Target, the molybdopterin synthase sulfur carrier subunit of an unclassified Candidatus Bathyarchaeota archaeon: MINVTVKFFTTLREITGTRERTIEIGEETMVEEVLDKLREEYGKAFEEYVYEKDGKQLSSGLQFLVDGRNIFTISGQKTKLSQNSVLAIIPPIEGGFTA

Starting antibody Fv, with the heavy and light chains each numbered sequentially: VH: QVQLVQSGAEVKKPGSSVKVSCKASGGTLGNYLVGWVRQAPGQGLEWVGSVLANLGTTNYARKFQGRVTITADKSSNIAYMELTSLRFEDTAVYYCARTKYYGTEDVSYMFDIEEEVWGQGTTVTVSS VL: QSALTQPPSASGSPGQSVTISCTGTYNDVGGYIDVSWYQQHAGKVPKLMIFENSFRASGVPDRFSGSKSGNTASLTVSGLQAEDEADYYCSSRNYKNGSSVFGGGTKLTVL

This is the structural model for those sequences.
């Protein structure tokens, strides 16, 4: 078993009620599996924010980083996790606005 | 645990320059944004600028463009703010702060303000 | 001329509640922008109290709460105590580059 920390920001902190969630998982676990666990735990609000309407593809407005690397430069949702990995879910940037 | 220790107070003449240092002790500046905030006597907090320590990327408040240079030496864990062409209104306490960030240079950054750490402040007095 | 407008002062008696407002634009408060609140006692370094609109920083008592509605963020101090007398600043931070803006500050007096 290994521990993985998921970091939440902005809307996801409101949805989950926390800034982070540490999950104990198997050593062969992938990002997809972690996100499925979170979807089951936090329900429809999480699903609607994190996934496209099909409930399978990740929202194109979000970025998913494992230990600072975009998962799409690795294996996407099939990206494997390691002991003490951090999965950060980065919220969208408002288009054209300076904030 | 982690502390930002700033250089000592400075007295400078108008037209001169000041360089304030900010050293991380018990931690690192890598993967952090180092921001600089000042406070003139009896006044509020004012953002000066920042640097992403690993990347060297800077952002300065419009008011300070052309007069401020903010740098970080991640190997020594020291950040610097240099302000040139000093004026009387530059008299203030200058604070550095370290903020954790997530992201890559090709995408936006997310800043974790809860892990923000402030230095003790450096008083800069501009006087003739 | 701060982009974030706060009342210059606020006051309350011990045990009462006080709310401090912080009003800006959509790009400074109302949108996908995180508002923070800092407490500063005279001669001291600012201390983070609230981050991301409503989360309390570590060690901050439950009587401090933050919220955001439209282009206005609010800090509420309930159960007011003498040690709450301080200056309070709101701040917002740009996601893309980490730039910040501060409100003009509110001096809270405990009567």
């Amino acid at each position: 078993m290994i521990n993985v920390t998921v970091k939440f920001f902005t809307t996801l902190r409101e949805i989950t009620g926390t800034r982070e969630r540490t999950i104990e998982i198997g050593e062969e676990t992938m990002v997809e599996e972690v996100l499925d666990k979170l979807r089951e735990e936090y329900g429809k609000a999480f699903e609607e924010y994190v996934y496209e309407k099909d409930g399978k593809q990740l929202s194109s407005g979000l970025q998913f980083l494992v230990d600072g690397r975009n998962i799409f430069t690795i294996s996407g949702q099939k990206t494997k996790l390691s002991q003490n990995s951090v999965l950060a879910i980065i919220p969208p940037i408002e288009g054209g606005f300076t904030a | 645990q982690v502390q930002l220790v700033q250089s000592g107070a400075e007295v400078k003449k108008p037209g001169s320059s000041v360089k304030v240092s900010c050293k991380a002790s018990g931690g690192t500046l890598g993967n952090y944004l180092v921001g600089w905030v000042r406070q003139a006597p009896g006044q509020g907090l004012e953002w000066v600028g920042s640097v992403l320590a690993n990347l060297g990327t800077t952002n300065y408040a419009r008011k300070f463009q052309g007069r401020v240079t903010i740098t970080a030496d991640k190997s020594s864990n020291i950040a610097y703010m240099e302000l040139t062409s000093l004026r009387f209104e530059d008299t203030a306490v200058y604070y550095c702060a370290r903020t954790k960030y997530y992201g890559t240079e090709d995408v936006s950054y997310m800043f974790d303000i809860e892990e923000e750490v402030w230095g003790q402040g450096t008083t800069v007095t501009v006087s003739s | 001329q701060s982009a974030l407008t706060q009342p210059p002062s606020a006051s309350g008696s011990p045990g009462q509640s006080v709310t401090i407002s912080c009003t800006g634009t959509y790009n400074d408060v109302g949108g996908y922008i995180d508002v923070s609140w800092y407490q500063q006692h005279a001669g001291k370094v600012p201390k983070l109290m609230i981050f991301e609109n409503s989360f309390r920083a570590s060690g901050v008592p439950d009587r401090f709460s933050g919220s955001k509605s439209g282009n206005t963020a609010s800090l509420t101090v309930s159960g007011l105590q003498a040690e709450d007398e301080a200056d309070y600043y709101c701040s917002s931070r740009n996601y893309k580059n980490g730039s910040s803006v501060f409100g003009g500050g509110t001096k809270l007096t405990v009567l």

All structures and binding effects described here are computed predictions, not measurements.

## Design 1

With heavy Leu29Ser/light Phe51Glu, predicted binding is stronger than at the start. Light Phe51, a framework residue, rests against target Arg19; glutamate keeps that contact and forms salt bridges with target Arg13 and Arg19. Charge complementarity probably helps, since heavy position 29 makes no steady contact, though the pose also shifts. This design becomes the baseline.

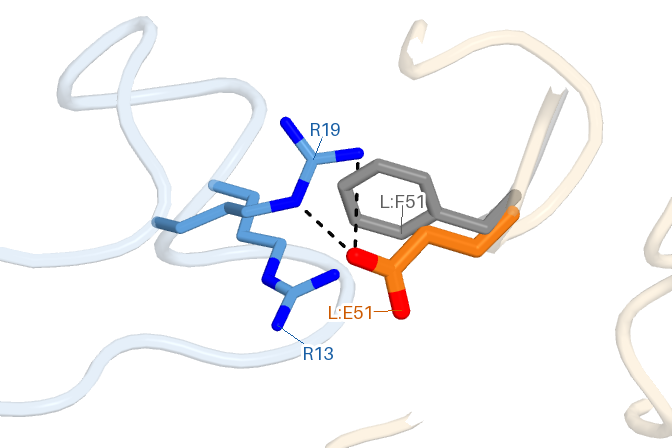
Light Phe51Glu beside target Arg13 and Arg19, with the old side chain gray, the new one orange and target residues blue. In every panel, a dashed line is a polar contact in that particular model; only those that persist from model to model count as bonds in the text.

## Design 2

Heavy Tyr102Lys/Gly103Ser is predicted to be strongly deleterious, and no reliable pose emerges. In heavy CDR3, Tyr102 lies against target Lys7, Phe9 and Ala88, while Gly103 grazes target Leu65 and Ile90. Lysine plausibly suits this site poorly, bringing positive charge to a largely nonpolar patch beside another lysine.

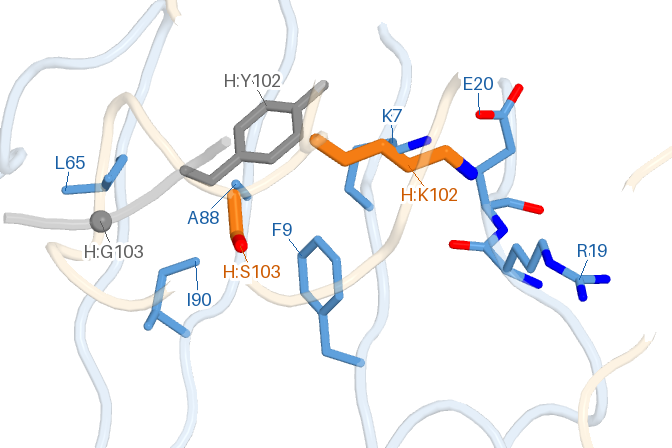
Heavy Tyr102Lys/Gly103Ser laid onto the baseline pose, near target Lys7, Phe9, Leu65 and Ile90.

## Design 3

Light Phe55Trp/Tyr95His improves the modelled interface. In light CDR2, Trp55 retains phenylalanine's contacts with target Arg13 and Gly17 but loses Thr18 and Arg19. In light CDR3, Tyr95 only brushes target Thr10, whereas histidine packs against target Ile93. The pose shifts, and light Tyr32 and Val35 engage target Phe97. The gain may come from this hold on the target's C-terminal tail. Both mutations enter the baseline.

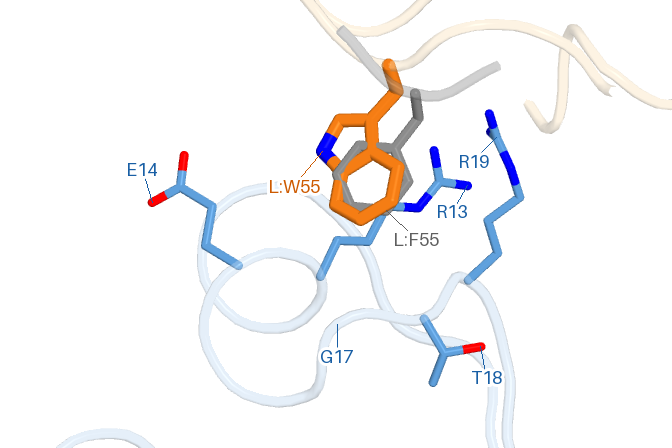
Light Phe55Trp with target Arg13, Gly17, Thr18 and Arg19.

## Design 4

Predicted binding is weaker with heavy Phe111Tyr/light Trp55Thr. Threonine gives up the indole's packing against target Arg13 and Gly17 and just reaches Arg19, suggesting that this surface favors a broad ring. Heavy position 111 also loses its faint contact with target Phe9.

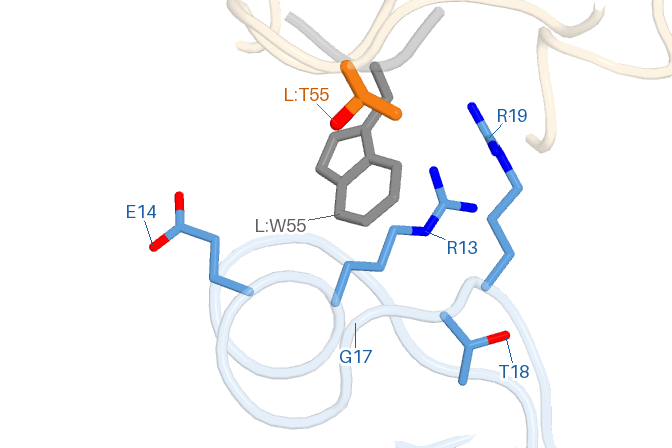
Light Trp55Thr near target Arg13, Gly17 and Arg19.

## Design 5

Under heavy Phe111His/light Tyr32Trp, the modelled interface deteriorates. Tyr32, in light CDR1, makes a backbone hydrogen bond with target Phe97 and packs against Ala99; tryptophan merely skims target Glu94 and Gly95. The larger ring may disturb the backbone pairing, although heavy His111 also loses touch with target Phe9.

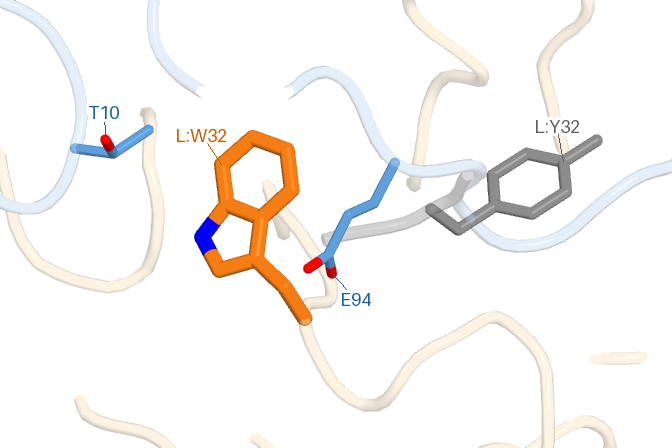
Light Tyr32Trp near target Thr10 and Glu94, with the old binder laid onto the new pose.

## Design 6

Heavy Gly103Ser/light Ala57Ile is predicted to be damaging. Heavy Ser103 still grazes target Leu65 but no longer Ile90, and light Ile57 loses alanine's slight contact with target Arg19. Nearby, heavy Val107 leaves target Gln63 while new polar contacts form. These small, mixed changes do not clearly explain the result.

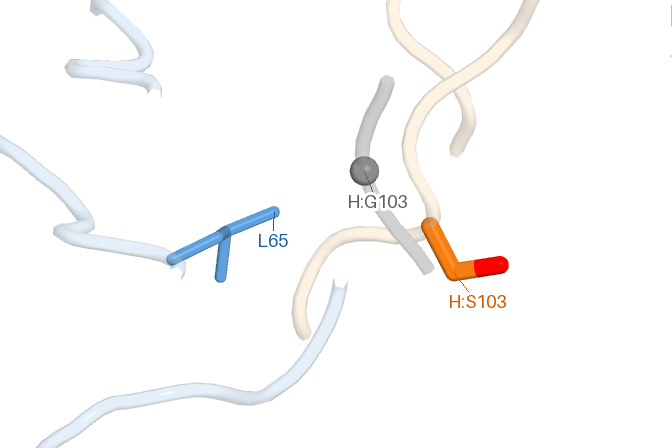
Heavy Gly103Ser next to target Leu65.

## Design 7

For heavy Ser108Ile/light Glu52Pro, predicted binding is weaker. Light Glu52 forms a salt bridge with target Arg13 and a hydrogen bond to the backbone of target Thr10. Proline offers neither, which is the likeliest cost. Heavy Ile108 also makes less contact with target Ile93 than serine does, and the pose shifts.

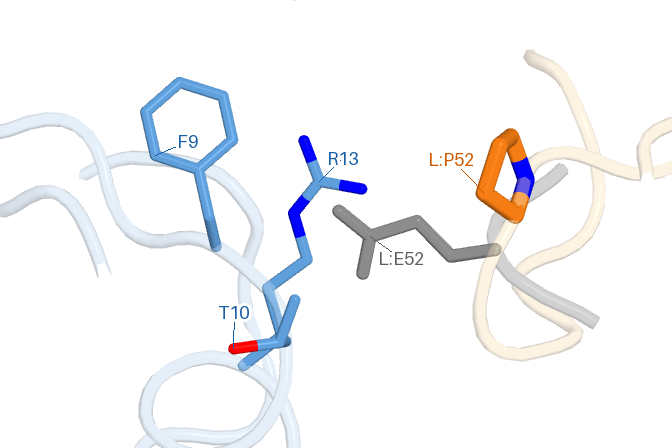
Light Glu52Pro beside target Phe9, Thr10 and Arg13.

## Design 8

Light Glu51Arg/His95Leu is predicted to be severely damaging, leaving no dependable pose. Arginine replaces the acid that pairs with target Arg13 and Arg19, so repulsion is a reasonable inference. Replacing the histidine that packs against target Ile93 may contribute too.

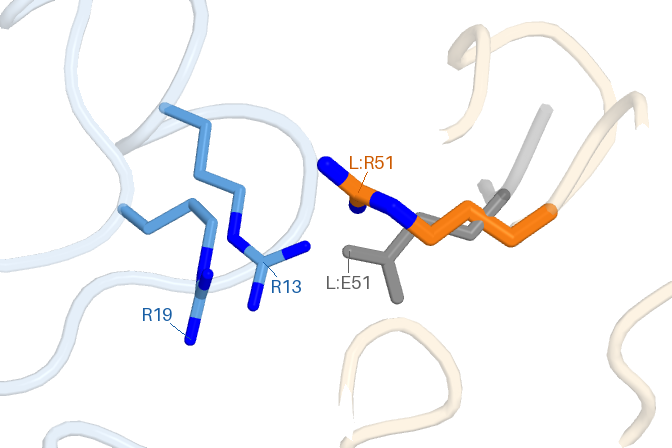
Light Glu51Arg with target Arg13 and Arg19.

## Design 9

Heavy Ser108Gly/light Tyr32Gly is predicted to be advantageous. Light position 32 switches its backbone hydrogen bonding from target Phe97 to Thr98, perhaps because glycine lets the main chains approach more freely. Heavy Gly108 has less contact with target Ile93, and some light-chain packing on target Ile93 and Phe97 disappears. Neither mutation can be credited alone, and both join the baseline.

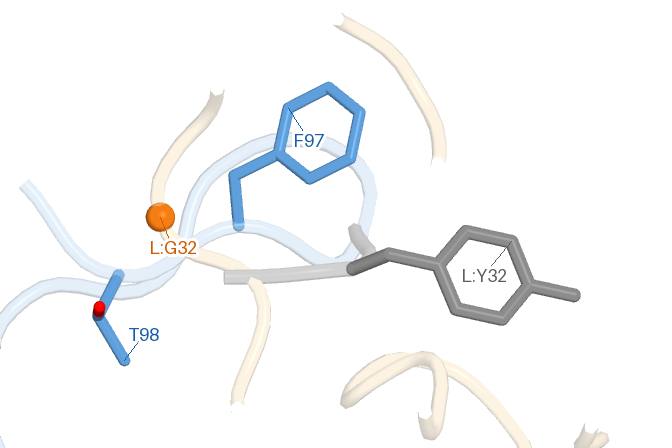
Light Tyr32Gly near target Phe97 and Thr98, with the old binder laid onto the new pose.

## Design 10

Light Tyr26Ala/Gly32His is predicted to be neutral. Alanine loses tyrosine's packing against target Phe97, while light His32 picks up that ring and keeps a hydrogen bond to target Thr98. One contact may compensate for the other. The baseline stays unchanged.

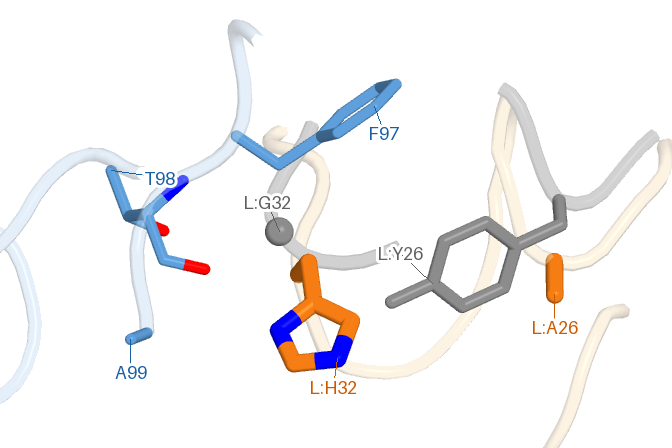
Light Tyr26Ala/Gly32His with target Phe97, Thr98 and Ala99.

## Design 11

With heavy Tyr102Gln/light Asn94Gly, predicted binding is much weaker. Glutamine reaches target Phe9 and Ala88 but not Lys7, and probably covers this patch less well than a ring. Light position 94 only trades a faint contact with target Gly96 for one with Phe97.

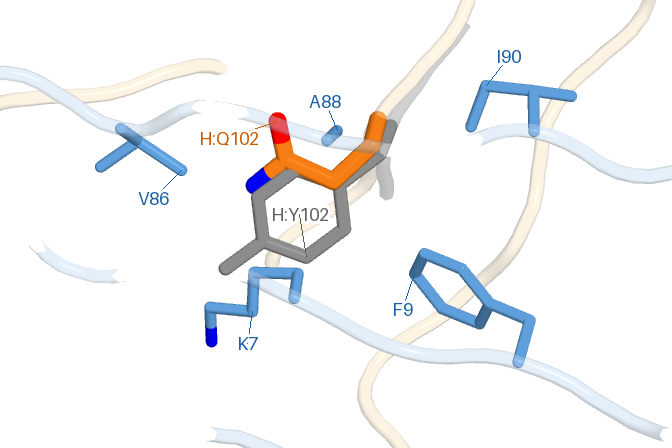
Heavy Tyr102Gln near target Lys7, Phe9 and Ala88.

## Design 12

The mutations heavy Tyr102Leu/light Tyr26Arg make the modelled interface deteriorate sharply. Leucine keeps target Phe9 but loses Lys7 and Ala88, hinting that hydrophobicity alone is insufficient here. Light Arg26 also gives up target Phe97, and the pose shifts.

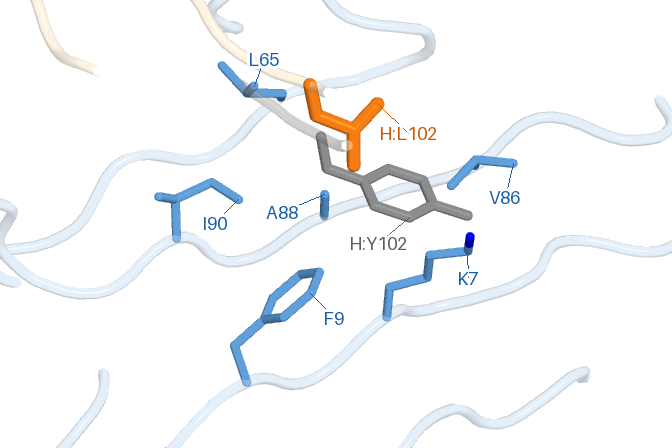
Heavy Tyr102Leu among target Lys7, Phe9, Ala88 and Ile90.

## Design 13

Heavy Asp112Pro/light Glu51Arg is predicted to be highly deleterious, and the complex cannot be placed with confidence. In the baseline, heavy Asp112 forms salt bridges with target Lys7 and Arg19, and light Glu51 pairs with target Arg13. Removing both acids and adding a positive charge probably undoes the match to this basic surface. Proline may also distort heavy CDR3.

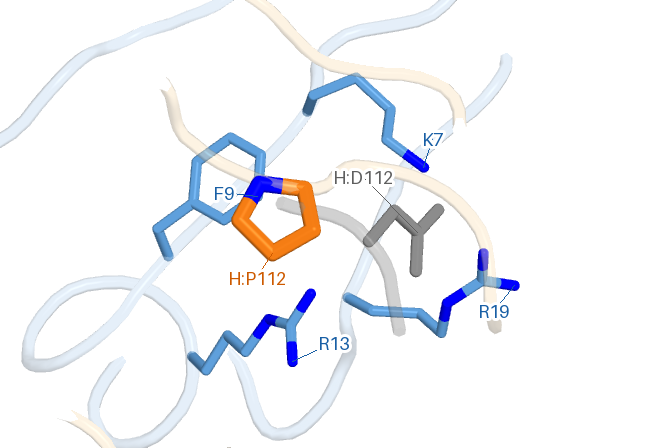
Heavy Asp112Pro laid onto the baseline pose, near target Lys7, Arg13 and Arg19.

## Design 14

Predicted binding is far weaker for heavy Gly108Arg/Tyr109Phe. Where glycine only grazes target Ile93, arginine packs against target Ile90 and Pro91 and hydrogen-bonds to the Pro92 backbone. However, heavy Phe109, heavy Met110 and light His95 all lose contact with target Ile93. The bulky, charged side chain may gain its contacts at its neighbors' expense.

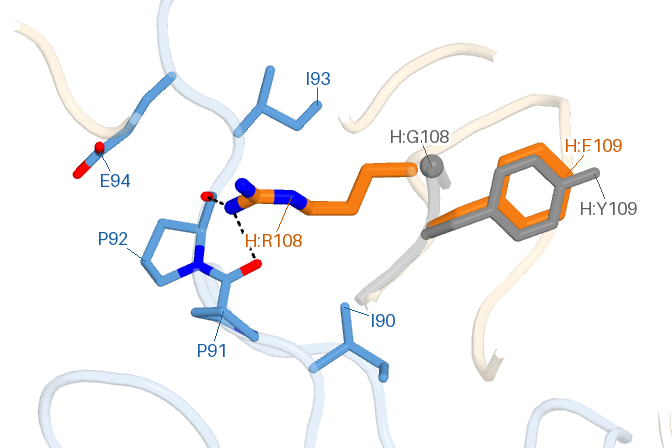
Heavy Gly108Arg/Tyr109Phe along target Ile90, Pro91, Pro92 and Ile93.

## Design 15

Heavy Tyr102Phe/Met110Ile is predicted to be very damaging. Phenylalanine retains tyrosine's contacts and adds target Ile90. Isoleucine keeps target Phe9, Ile90 and Pro91 but, unlike the longer methionine, misses Ile93 and Thr98. Lost reach is a plausible cause, though the missing tyrosine hydroxyl could also matter.

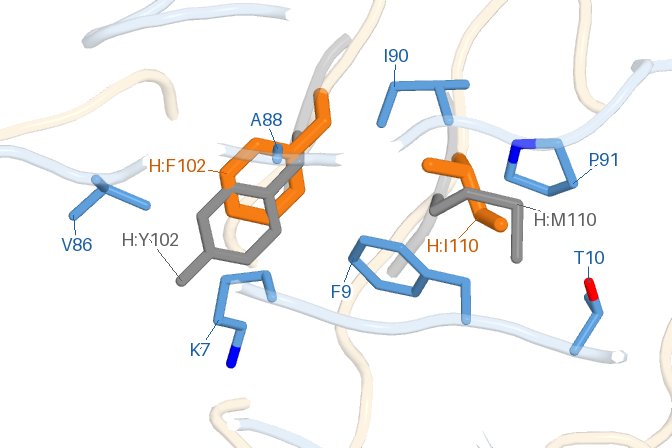
Heavy Tyr102Phe/Met110Ile against target Lys7, Phe9, Ile90 and Pro91.

## Design 16

With heavy Tyr102Asn/light Asn27Leu, the modelled interface deteriorates greatly. Like glutamine, asparagine at heavy 102 contacts target Phe9 and Ala88 but loses Lys7. Light position 27 exchanges packing against target Phe97 for backbone hydrogen bonds with Gly96 and Phe97, which apparently cannot offset losing the tyrosine.

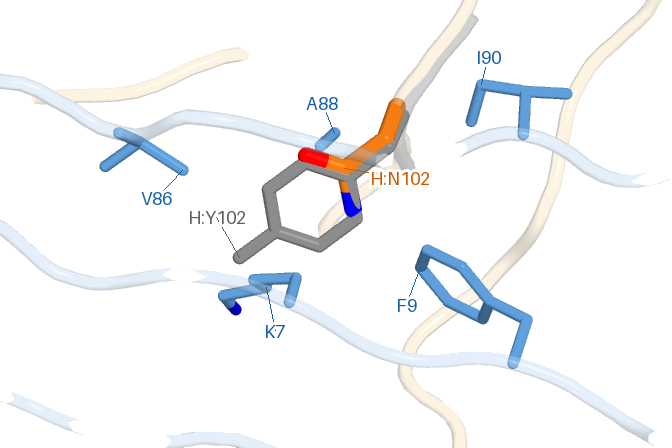
Heavy Tyr102Asn near target Lys7, Phe9 and Ala88.

## Design 17

Heavy Gly103Met/light Tyr26Phe makes predicted binding much weaker. Methionine only skims target Gln63 and Leu65, while neighboring heavy Tyr102 moves from target Lys7 toward Leu65 and Ile90. A side chain at heavy 103 may therefore unsettle the loop. Light Phe26 also loses tyrosine's contact with target Phe97.

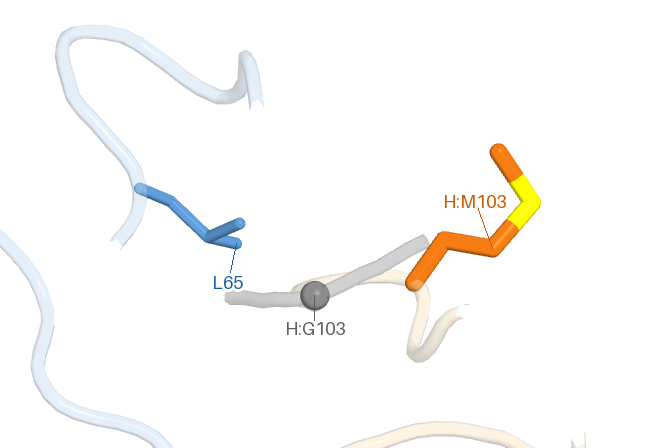
Heavy Gly103Met beside target Leu65.

## Design 18

Heavy Glu115Met/light His95Tyr is predicted to be strongly deleterious, with no trustworthy pose. Methionine cannot replace the salt bridge from heavy Glu115 to target Arg19. Light His95 packs against target Ile93, Gly96 and Thr98 and makes a backbone hydrogen bond with Gly96, an arrangement the larger tyrosine may not fit. Either change could be responsible.

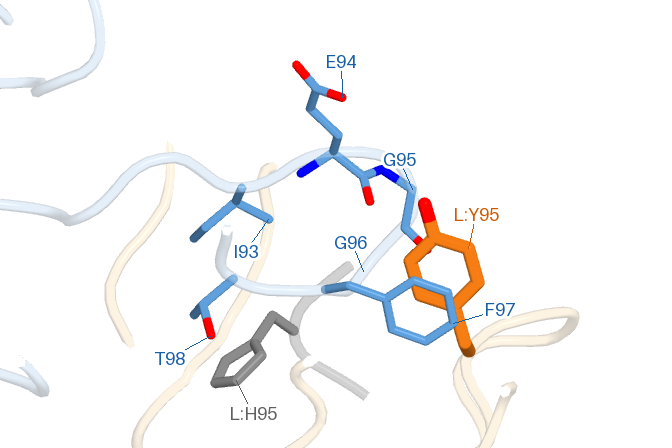
Light His95Tyr laid onto the baseline pose, along the target segment from Ile93 to Thr98.

## What the target favors

Design 9 is the best overall, with a confidently modelled interface and much stronger predicted binding than the start. It carries heavy Leu29Ser/Ser108Gly and light Tyr32Gly/Phe51Glu/Phe55Trp/Tyr95His.

Its sequence: VH: QVQLVQSGAEVKKPGSSVKVSCKASGGTSGNYLVGWVRQAPGQGLEWVGSVLANLGTTNYARKFQGRVTITADKSSNIAYMELTSLRFEDTAVYYCARTKYYGTEDVGYMFDIEEEVWGQGTTVTVSS VL: QSALTQPPSASGSPGQSVTISCTGTYNDVGGGIDVSWYQQHAGKVPKLMIEENSWRASGVPDRFSGSKSGNTASLTVSGLQAEDEADYYCSSRNHKNGSSVFGGGTKLTVL

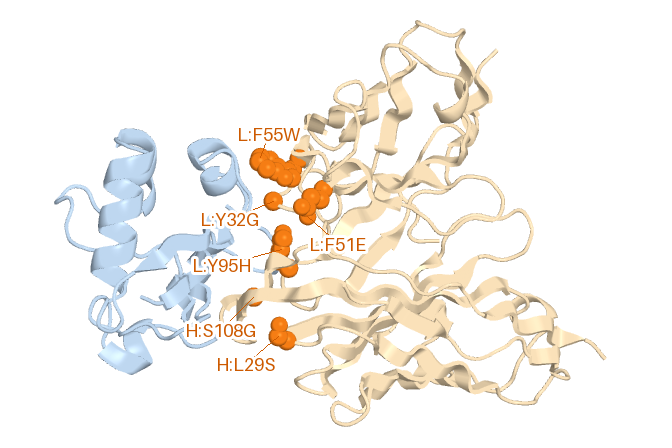
The final complex, with the target pale blue, the binder pale orange and side chains that differ from the start as orange spheres.

Because mutations come in pairs, preferences at single positions are inferences. The predictions favor acids facing the target's basic residues: light Glu51 and Glu52 at Arg13, heavy Asp112 at Lys7 and Arg19, and heavy Glu114 and Glu115 at Arg19. A broad ring such as light Trp55 suits the surface around target Arg13 and Gly17.

On the nonpolar patch around target Phe9, Ala88 and Ile90, they favor tyrosine at heavy 102 and a long, flexible methionine at heavy 110. Every design replacing that tyrosine has much weaker predicted binding. Glycine is preferred at heavy 103 and 108.

Along the target's tail, the models favor light His95 and backbone hydrogen bonding from light Gly32, with light Tyr26, Asn27 and Ile33 against target Phe97. Histidine at light 32 appears tolerated, at least alongside light Ala26. The predictions argue against positive charge at light 51, removing the salt-bridging acids, shortening heavy Met110 and adding bulk at the glycines of heavy CDR3.